Engineer: The target is carbonyl reductase family member 4-like, from Euteleostomi.

Target sequence: SVVGLKGNAGQSVYSATKAGLVGFSRSLAKEVAKKQIRVNVVAPGFIHTEMTAHLEEDQLKKGILLGRFGEPHEVAQAVVFLLESPYVTGSTLVVDGGLQLMT

Starting minibinder: MYIFIFFIIRINKKDGKIIIDIIKILDEDDDFGLELAKDIVKRVLGDVKKIYKKSDEPGLPFILEAERGNTELIIRVYIIDLN

Predicted starting complex, target first:
Amino acid sequence: SVVGLKGNAGQSVYSATKAGLVGFSRSLAKEVAKKQIRVNVVAPGFIHTEMTAHLEEDQLKKGILLGRFGEPHEVAQAVVFLLESPYVTGSTLVVDGGLQLMT
Amino acid sequence: MYIFIFFIIRINKKDGKIIIDIIKILDEDDDFGLELAKDIVKRVLGDVKKIYKKSDEPGLPFILEAERGNTELIIRVYIIDLN
Repeated sequence: SVVGLKGNAGQSVYSATKAGLVGFSRSLAKEVAKKQIRVNVVAPGFIHTEMTAHLEEDQLKKGILLGRFGEPHEVAQAVVFLLESPYVTGSTLVVDGGLQLMT
Repeated sequence: MYIFIFFIIRINKKDGKIIIDIIKILDEDDDFGLELAKDIVKRVLGDVKKIYKKSDEPGLPFILEAERGNTELIIRVYIIDLN
């Protein structure tokens, strides 16, 4: 959890998990492409949700290039883009306001 | 931390064509998947009269079903807890 992992170890685990998801999803996309099944990843950063309402947003947003948390509808928009893009498979669409570039 | 796996199935009722997309999302919030799935339904089908949420199969969290016109949309969401 980003909230519960304020140290470098938490950032490393999150980054490793994200990298693993991307790699696995690329392999899966290759395996299912003959069946006309697409596989894509959406990687959100900090998003305003009921679960994140308790976070110290003022401090966390300093690590975000756009200076704010994202909204659930911004993640949904990214998913729909992938659904409407039949030539896109095996991809990862990062929706994090630039968070990963600051780390 | 959770991995949400969305199986998004679009069925054209007129010709029976089925399109399947697998979308994986890494997120902290275990309720995120349901609200996201509802938003996807609204964006894909527009304002629908009703979204049916069904009981999950044992070990699976939920399925949403909706339709409008010739399009049926099924979203099956699996949640993997990485703790």

Analyst: Every structure and binding outcome discussed here is a computational prediction, not a measurement.

Engineer: What happens with D21N and K24L in the binder's second strand?

Analyst: Predicted affinity decreases sharply. In the parent sequence, Asp21 forms a salt bridge with target Arg38, while Lys24 lies against target Leu21 and Phe24 and pairs its backbone with target Asn40 and Val42. The mutant docks differently, and neither position keeps a steady contact. Neither mutation can be blamed alone.

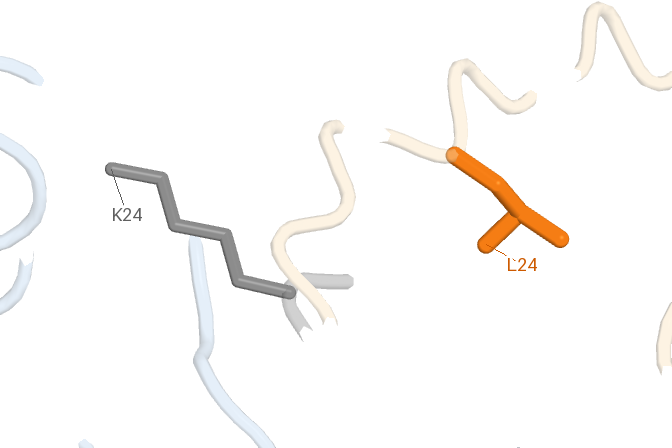
K24L with the old binder overlaid on the new pose, old side chain gray and new orange; target residues, blue in these close-ups, are too distant to appear. The close-ups each come from a single predicted structure, whose polar contacts are dashed; the discussion ignores those that don't recur across predictions.

Engineer: And D21N with L26A?

Analyst: Predicted affinity is about unchanged, although the pose differs. Asn21 trades the salt bridge for a hydrogen bond to target Ser25 and backbone pairing with target Asn40 and Val42. The small Ala26 loses leucine's contacts with target Thr17 and Lys18. The parent sequence stays.

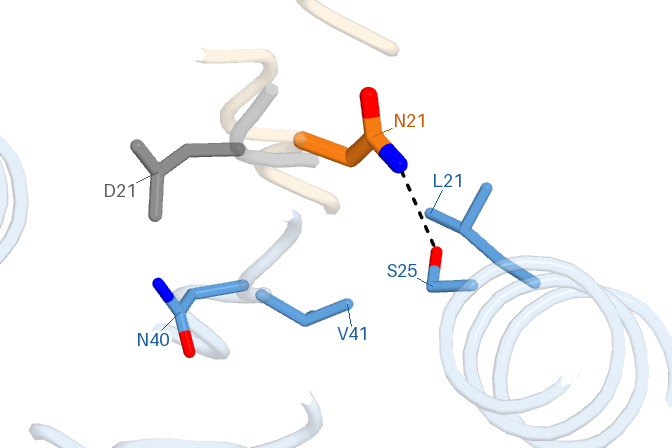
D21N, with the old binder overlaid, near target Leu21, Ser25, Asn40 and Val41.

Engineer: How about I3L and D21E?

Analyst: This mutant is a poorer predicted binder. Leu3, in the first strand, reaches target Thr17. The longer Glu21 contacts target Leu82 and Leu83 but misses the Arg38 salt bridge, and binder Arg10 loses its hold on target Leu83. Those losses may outweigh the gains.

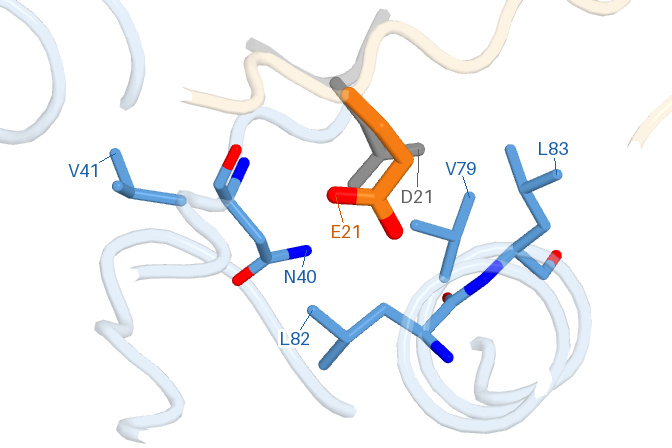
D21E, with the old binder overlaid, near target Asn40, Leu82 and Leu83.

Engineer: What do R10K and I40M do?

Analyst: They are predicted to weaken binding. Arg10, in the first strand, rests against target Leu83 and hydrogen-bonds to its backbone, whereas the shorter Lys10 makes no lasting contact. Met40, in the helix, touches target Val79 as isoleucine does, so position 10 is the likelier cause.

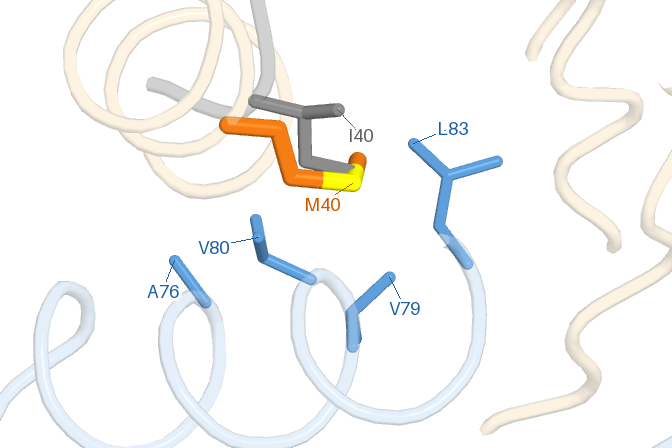
I40M beside target Ala76, Val79, Val80 and Leu83.

Engineer: And I8G with R43K?

Analyst: The calculation strongly disfavors them. The pose changes, and glycine has no side chain to replace Ile8 against target Leu83. In the helix, Lys43 keeps arginine's contacts with target Ala76, Gln77 and Val80 but loses its hydrogen bond to the His73 backbone. Glycine may also loosen the binder's first strand.

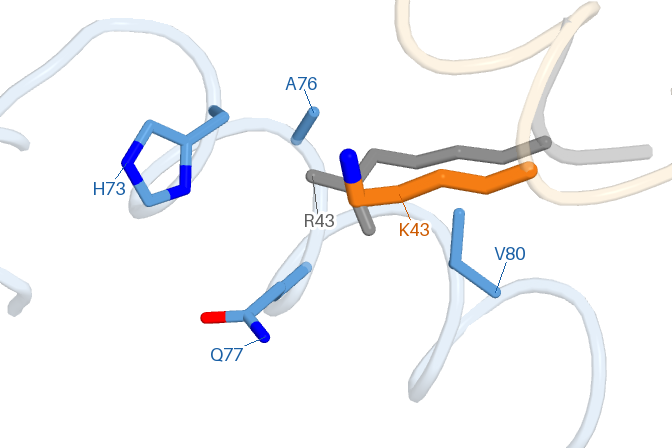
R43K beside target His73, Ala76, Gln77 and Val80.

Engineer: What about K24V and L36V?

Analyst: Predicted affinity decreases. The binder sits differently, with Val24 no longer paired to the target strand and Val36 losing leucine's contacts with target Val75 and Ala76. Valine is shorter and less suited to a helix, which could matter at 36.

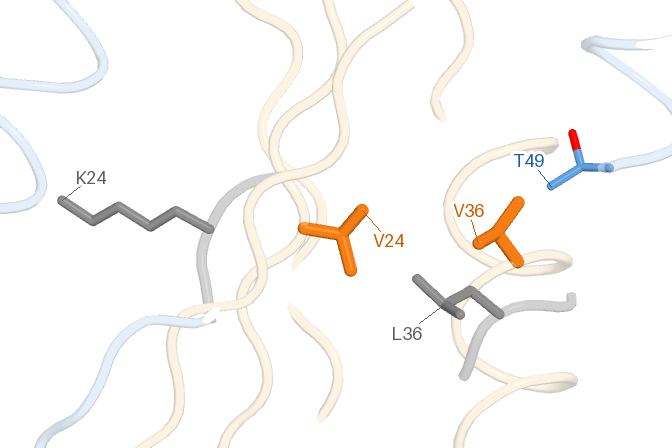
K24V and L36V, with the old binder overlaid, and target Thr49.

Engineer: How do I25V and L26M fare?

Analyst: The calculation has no real preference, so neither is kept. Val25 still meets target Pro44, and Met26 adds target Tyr14 to the Thr17 and Lys18 contacts. This end of the second strand seems to accept modest hydrophobic swaps.

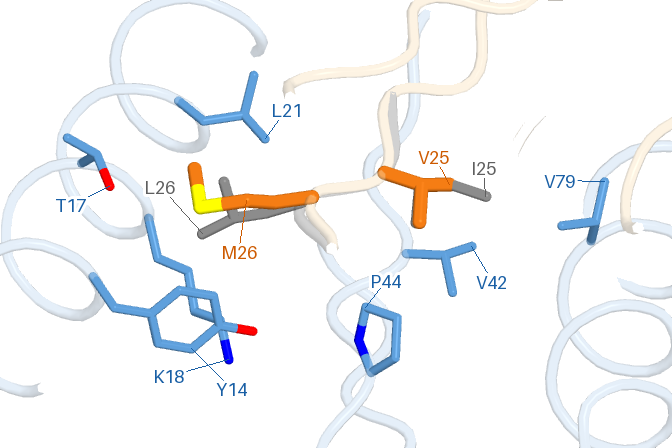
L26M and I25V among target Tyr14, Thr17, Lys18 and Pro44.

Engineer: And F32S with D39E, both in the helix?

Analyst: Predicted binding holds about level, and the parent sequence stays. Ser32 gives up the ring's contacts with target Thr49, Pro72 and Val75, while the longer Glu39 reaches target His73 as well as Ala76. Either the ring is dispensable or the effects offset each other.

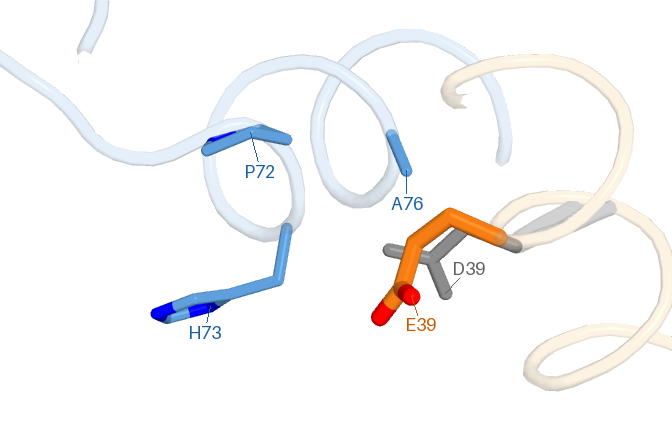
D39E beside target Pro72, His73 and Ala76.

Engineer: What about R10I and F32R?

Analyst: This is a far poorer predicted binder, with no reliable docking arrangement. Isoleucine cannot make Arg10's side-chain hydrogen bond, and Arg32 brings charge to a largely nonpolar target patch. Both are plausible costs, but the contacts cannot settle it.

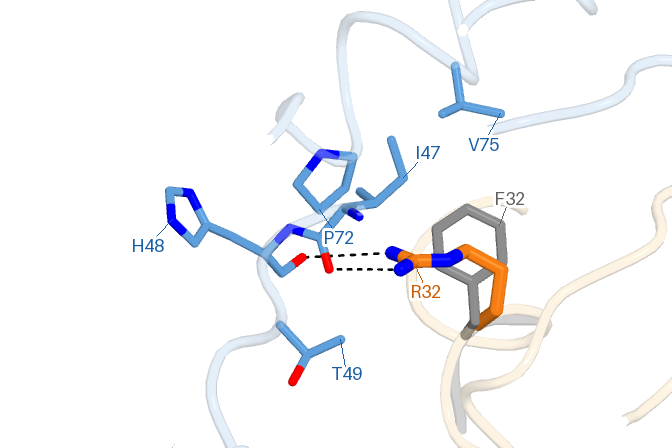
F32R near target Ile47, Thr49, Pro72 and Val75.

Engineer: How about I20W and I25L?

Analyst: Predicted affinity hardly moves, so neither carries forward. Trp20 preserves the contact with target Ile37 and the backbone bond to Arg38, suggesting room for bulk at this end of the strand. Leu25 touches target Val42 as well as Pro44.

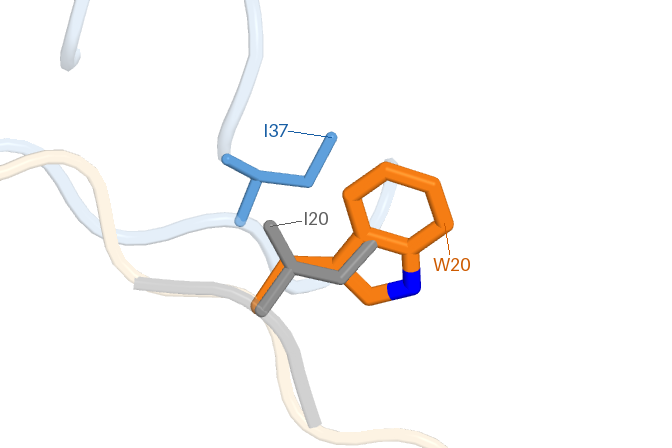
I20W beside target Ile37.

Engineer: And R10K with K24I?

Analyst: Together they are predicted to weaken binding greatly. In a different pose, Lys10 lies against target Ile37 instead of Leu83, and Ile24 loses the strand pairing. Both R10K mutants fare badly, pointing to the arginine without isolating it.

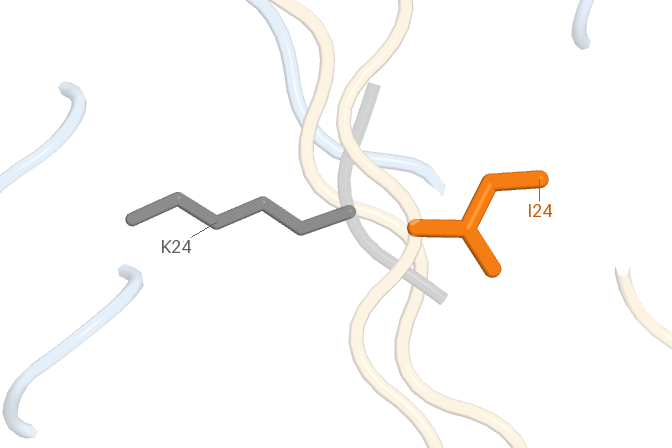
K24I, with the old binder overlaid and no target residue near enough to draw.

Engineer: What do L26F and D39N do?

Analyst: They leave predicted affinity about where it is and are not kept. Phe26 contacts target Leu21 instead of Thr17 and Lys18, and Asn39 swaps target Ala76 for His73. The negative charge at 39 appears nonessential here.

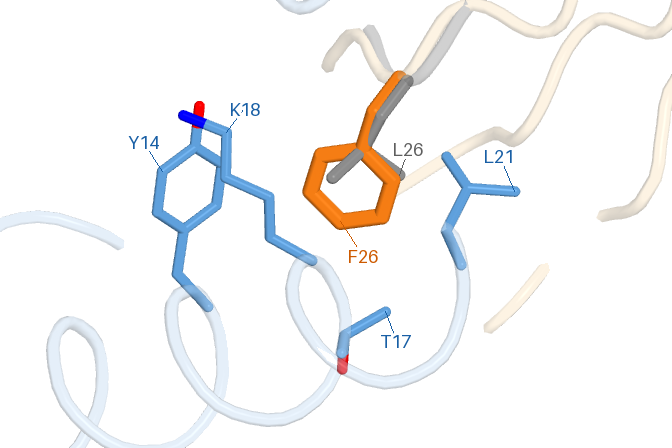
L26F among target Tyr14, Thr17, Lys18 and Leu21.

Engineer: And D21E with D29W?

Analyst: The calculation disfavors this mutant. Trp29, in the loop before the helix, still touches target Met51 but loses aspartate's hydrogen bond to Thr49. As the pose shifts, Glu21 again misses the salt bridge, and binder Ile22 loses its backbone bond to target Arg38. Frayed strand pairing may contribute.

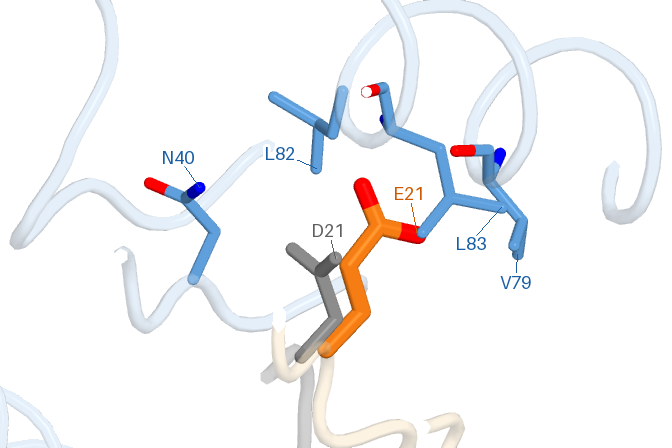
D21E, with the old binder overlaid, near target Asn40, Val79, Leu82 and Leu83.

Engineer: What about E28D and D29N in that loop?

Analyst: Predicted binding is essentially the same, and the parent sequence stands. Asp28 hydrogen-bonds to target Ser1, which glutamate only grazes. Asn29 keeps the bond to target Thr49, so that bond apparently needs no charge.

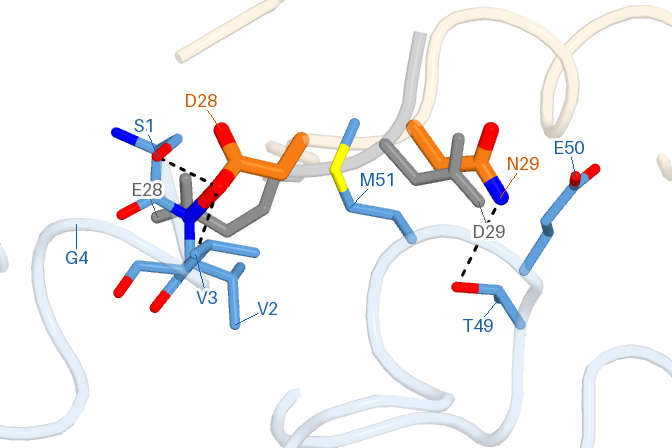
E28D and D29N near target Ser1, Val2, Thr49 and Met51.

Engineer: And D30W with L36M?

Analyst: Predicted affinity falls steeply, and no dependable pose emerges. Loop residue Asp30 only brushes target Met51 in the parent sequence, while Leu36 sits against target Val75 and Ala76. Both mutants replacing Leu36 are disfavored, hinting that its shape matters, though the bulky tryptophan could be responsible.

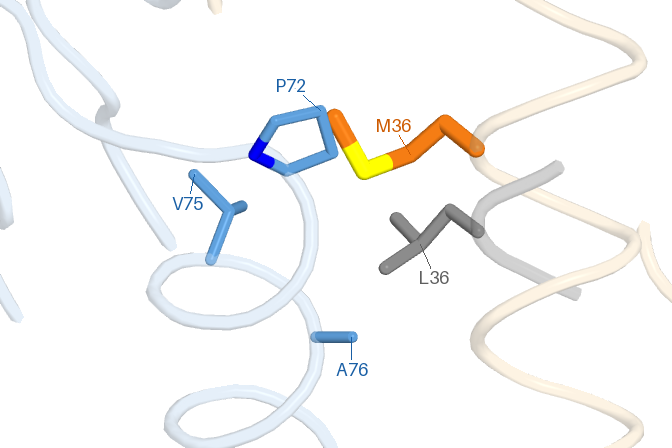
L36M near target Pro72, Val75 and Ala76.

Engineer: What happens with D21E and K24I?

Analyst: Predicted affinity increases, and this mutant becomes the parent sequence. Glu21 keeps the salt bridge to target Arg38. Ile24 retains the backbone pairing and puts a nonpolar, strand-friendly side chain against target Leu21, probably a better match than lysine. Each mutation appears in disfavored mutants above, so the combination seems to matter.

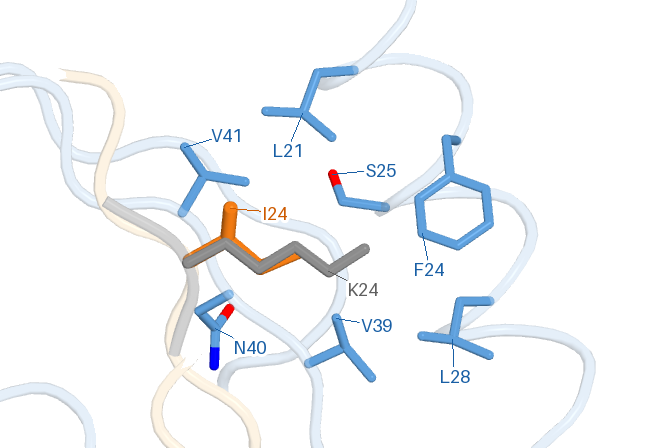
K24I among target Leu21, Phe24, Ser25 and Asn40.

Engineer: From there, what about I24L and R68D?

Analyst: They are predicted to strengthen binding, and both carry forward. Leu24 keeps the pairing and extends its contacts from target Leu21 to Phe24, Ser25 and Val41, suggesting a fuller fit. Position 68, in the fourth strand, has no steady target contact before or after, though its charge reversal could act indirectly.

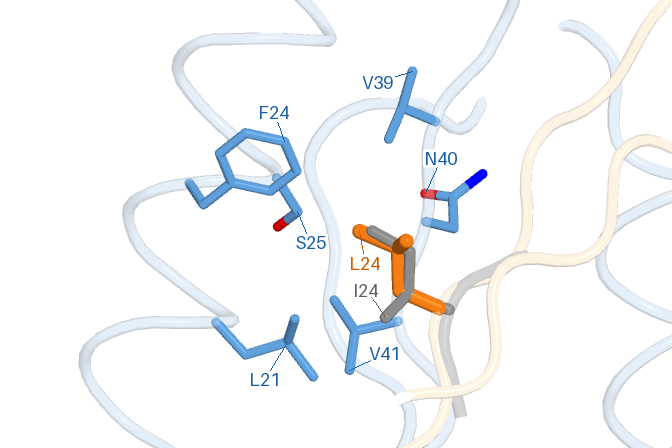
I24L among target Leu21, Phe24, Ser25 and Val41.

Engineer: And E21N with D39E?

Analyst: The calculation favors this mutant, making it the parent sequence. Asn21 replaces the salt bridge with a hydrogen bond to target Arg38 and still touches Leu83. Glu39 moves from target Ala76 to Pro72 and His73, while binder Phe32 gains target Pro44 and binder Ile40 gains target Ala76. The helix may be better seated, but neither mutation is isolated.

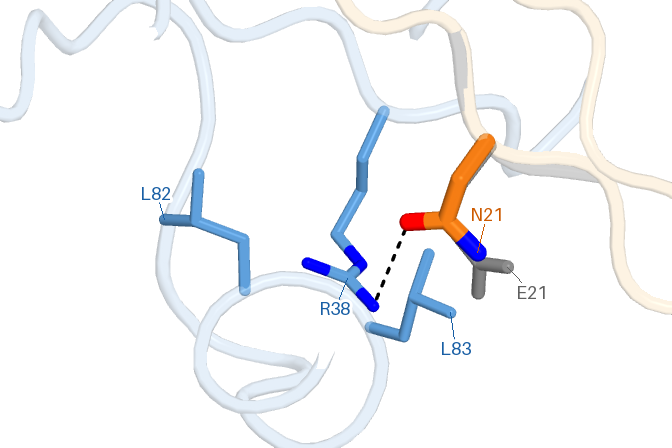
E21N beside target Arg38, Leu82 and Leu83.

Engineer: What do I8Q and I20V do?

Analyst: The result is a much poorer predicted binder. In a changed pose, Gln8 leaves target Leu83 for Ile37, and Val20 does the reverse. As with I8G, losing a hydrophobic side chain at 8 accompanies a different docking, although the smaller Val20 may contribute.

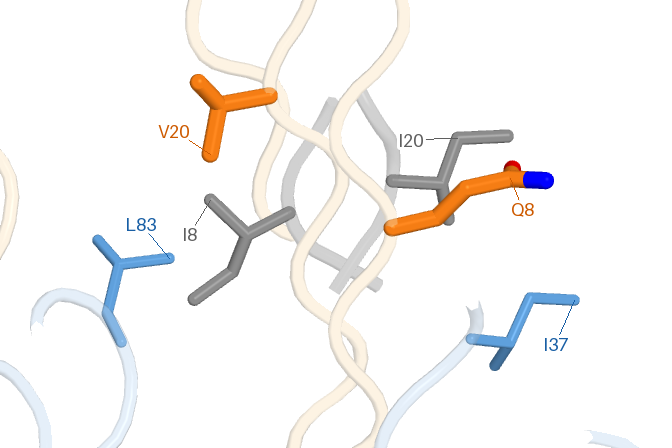
I8Q and I20V, with the old binder overlaid, near target Ile37 and Leu83.

Engineer: Which design comes out best overall?

Analyst: The one carrying D21N, K24L, D39E and R68D relative to the start. It is a far better predicted binder, with a confidently modelled interface. D21N and K24L without the other two are strongly disfavored, a reversal the contacts do not explain.

Final sequence: MYIFIFFIIRINKKDGKIIINIILILDEDDDFGLELAKEIVKRVLGDVKKIYKKSDEPGLPFILEAEDGNTELIIRVYIIDLN

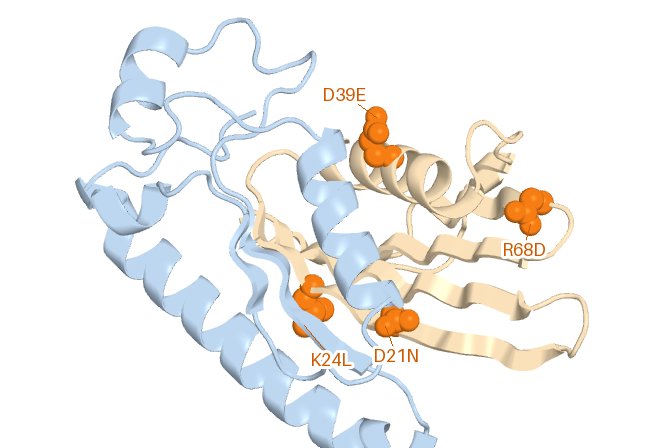
The final complex, target pale blue and binder pale orange, with side chains that differ from the start as orange spheres.

Engineer: So what does this target want from a binder?

Analyst: The predictions favor extending its sheet, with binder positions 22 and 24 pairing backbones with target Arg38, Asn40 and Val42. Hydrophobic side chains line that strand: binder Ile22 against target Ile37 and Val39, binder Ile23 against target Val79 and Leu82, and binder Leu24 against target Leu21, Phe24 and Val41. Position 21 suits a polar group that reaches target Arg38, and it need not be charged.

Around target Leu83, the favored designs keep binder Ile8 and Arg10. On the binder's helix, they place Leu36 and Ile40 against target Val75, Ala76 and Val79, with Glu39 reaching target Pro72 and His73. Binder positions 25, 26 and 28 appear more forgiving.

The predictions argue against replacing Ile8, Arg10 or Leu36, and against arginine at 32 or tryptophan at 29 or 30. All of this comes from paired mutations, so the calculation favors combinations that preserve the strand pairing more clearly than it favors any single residue.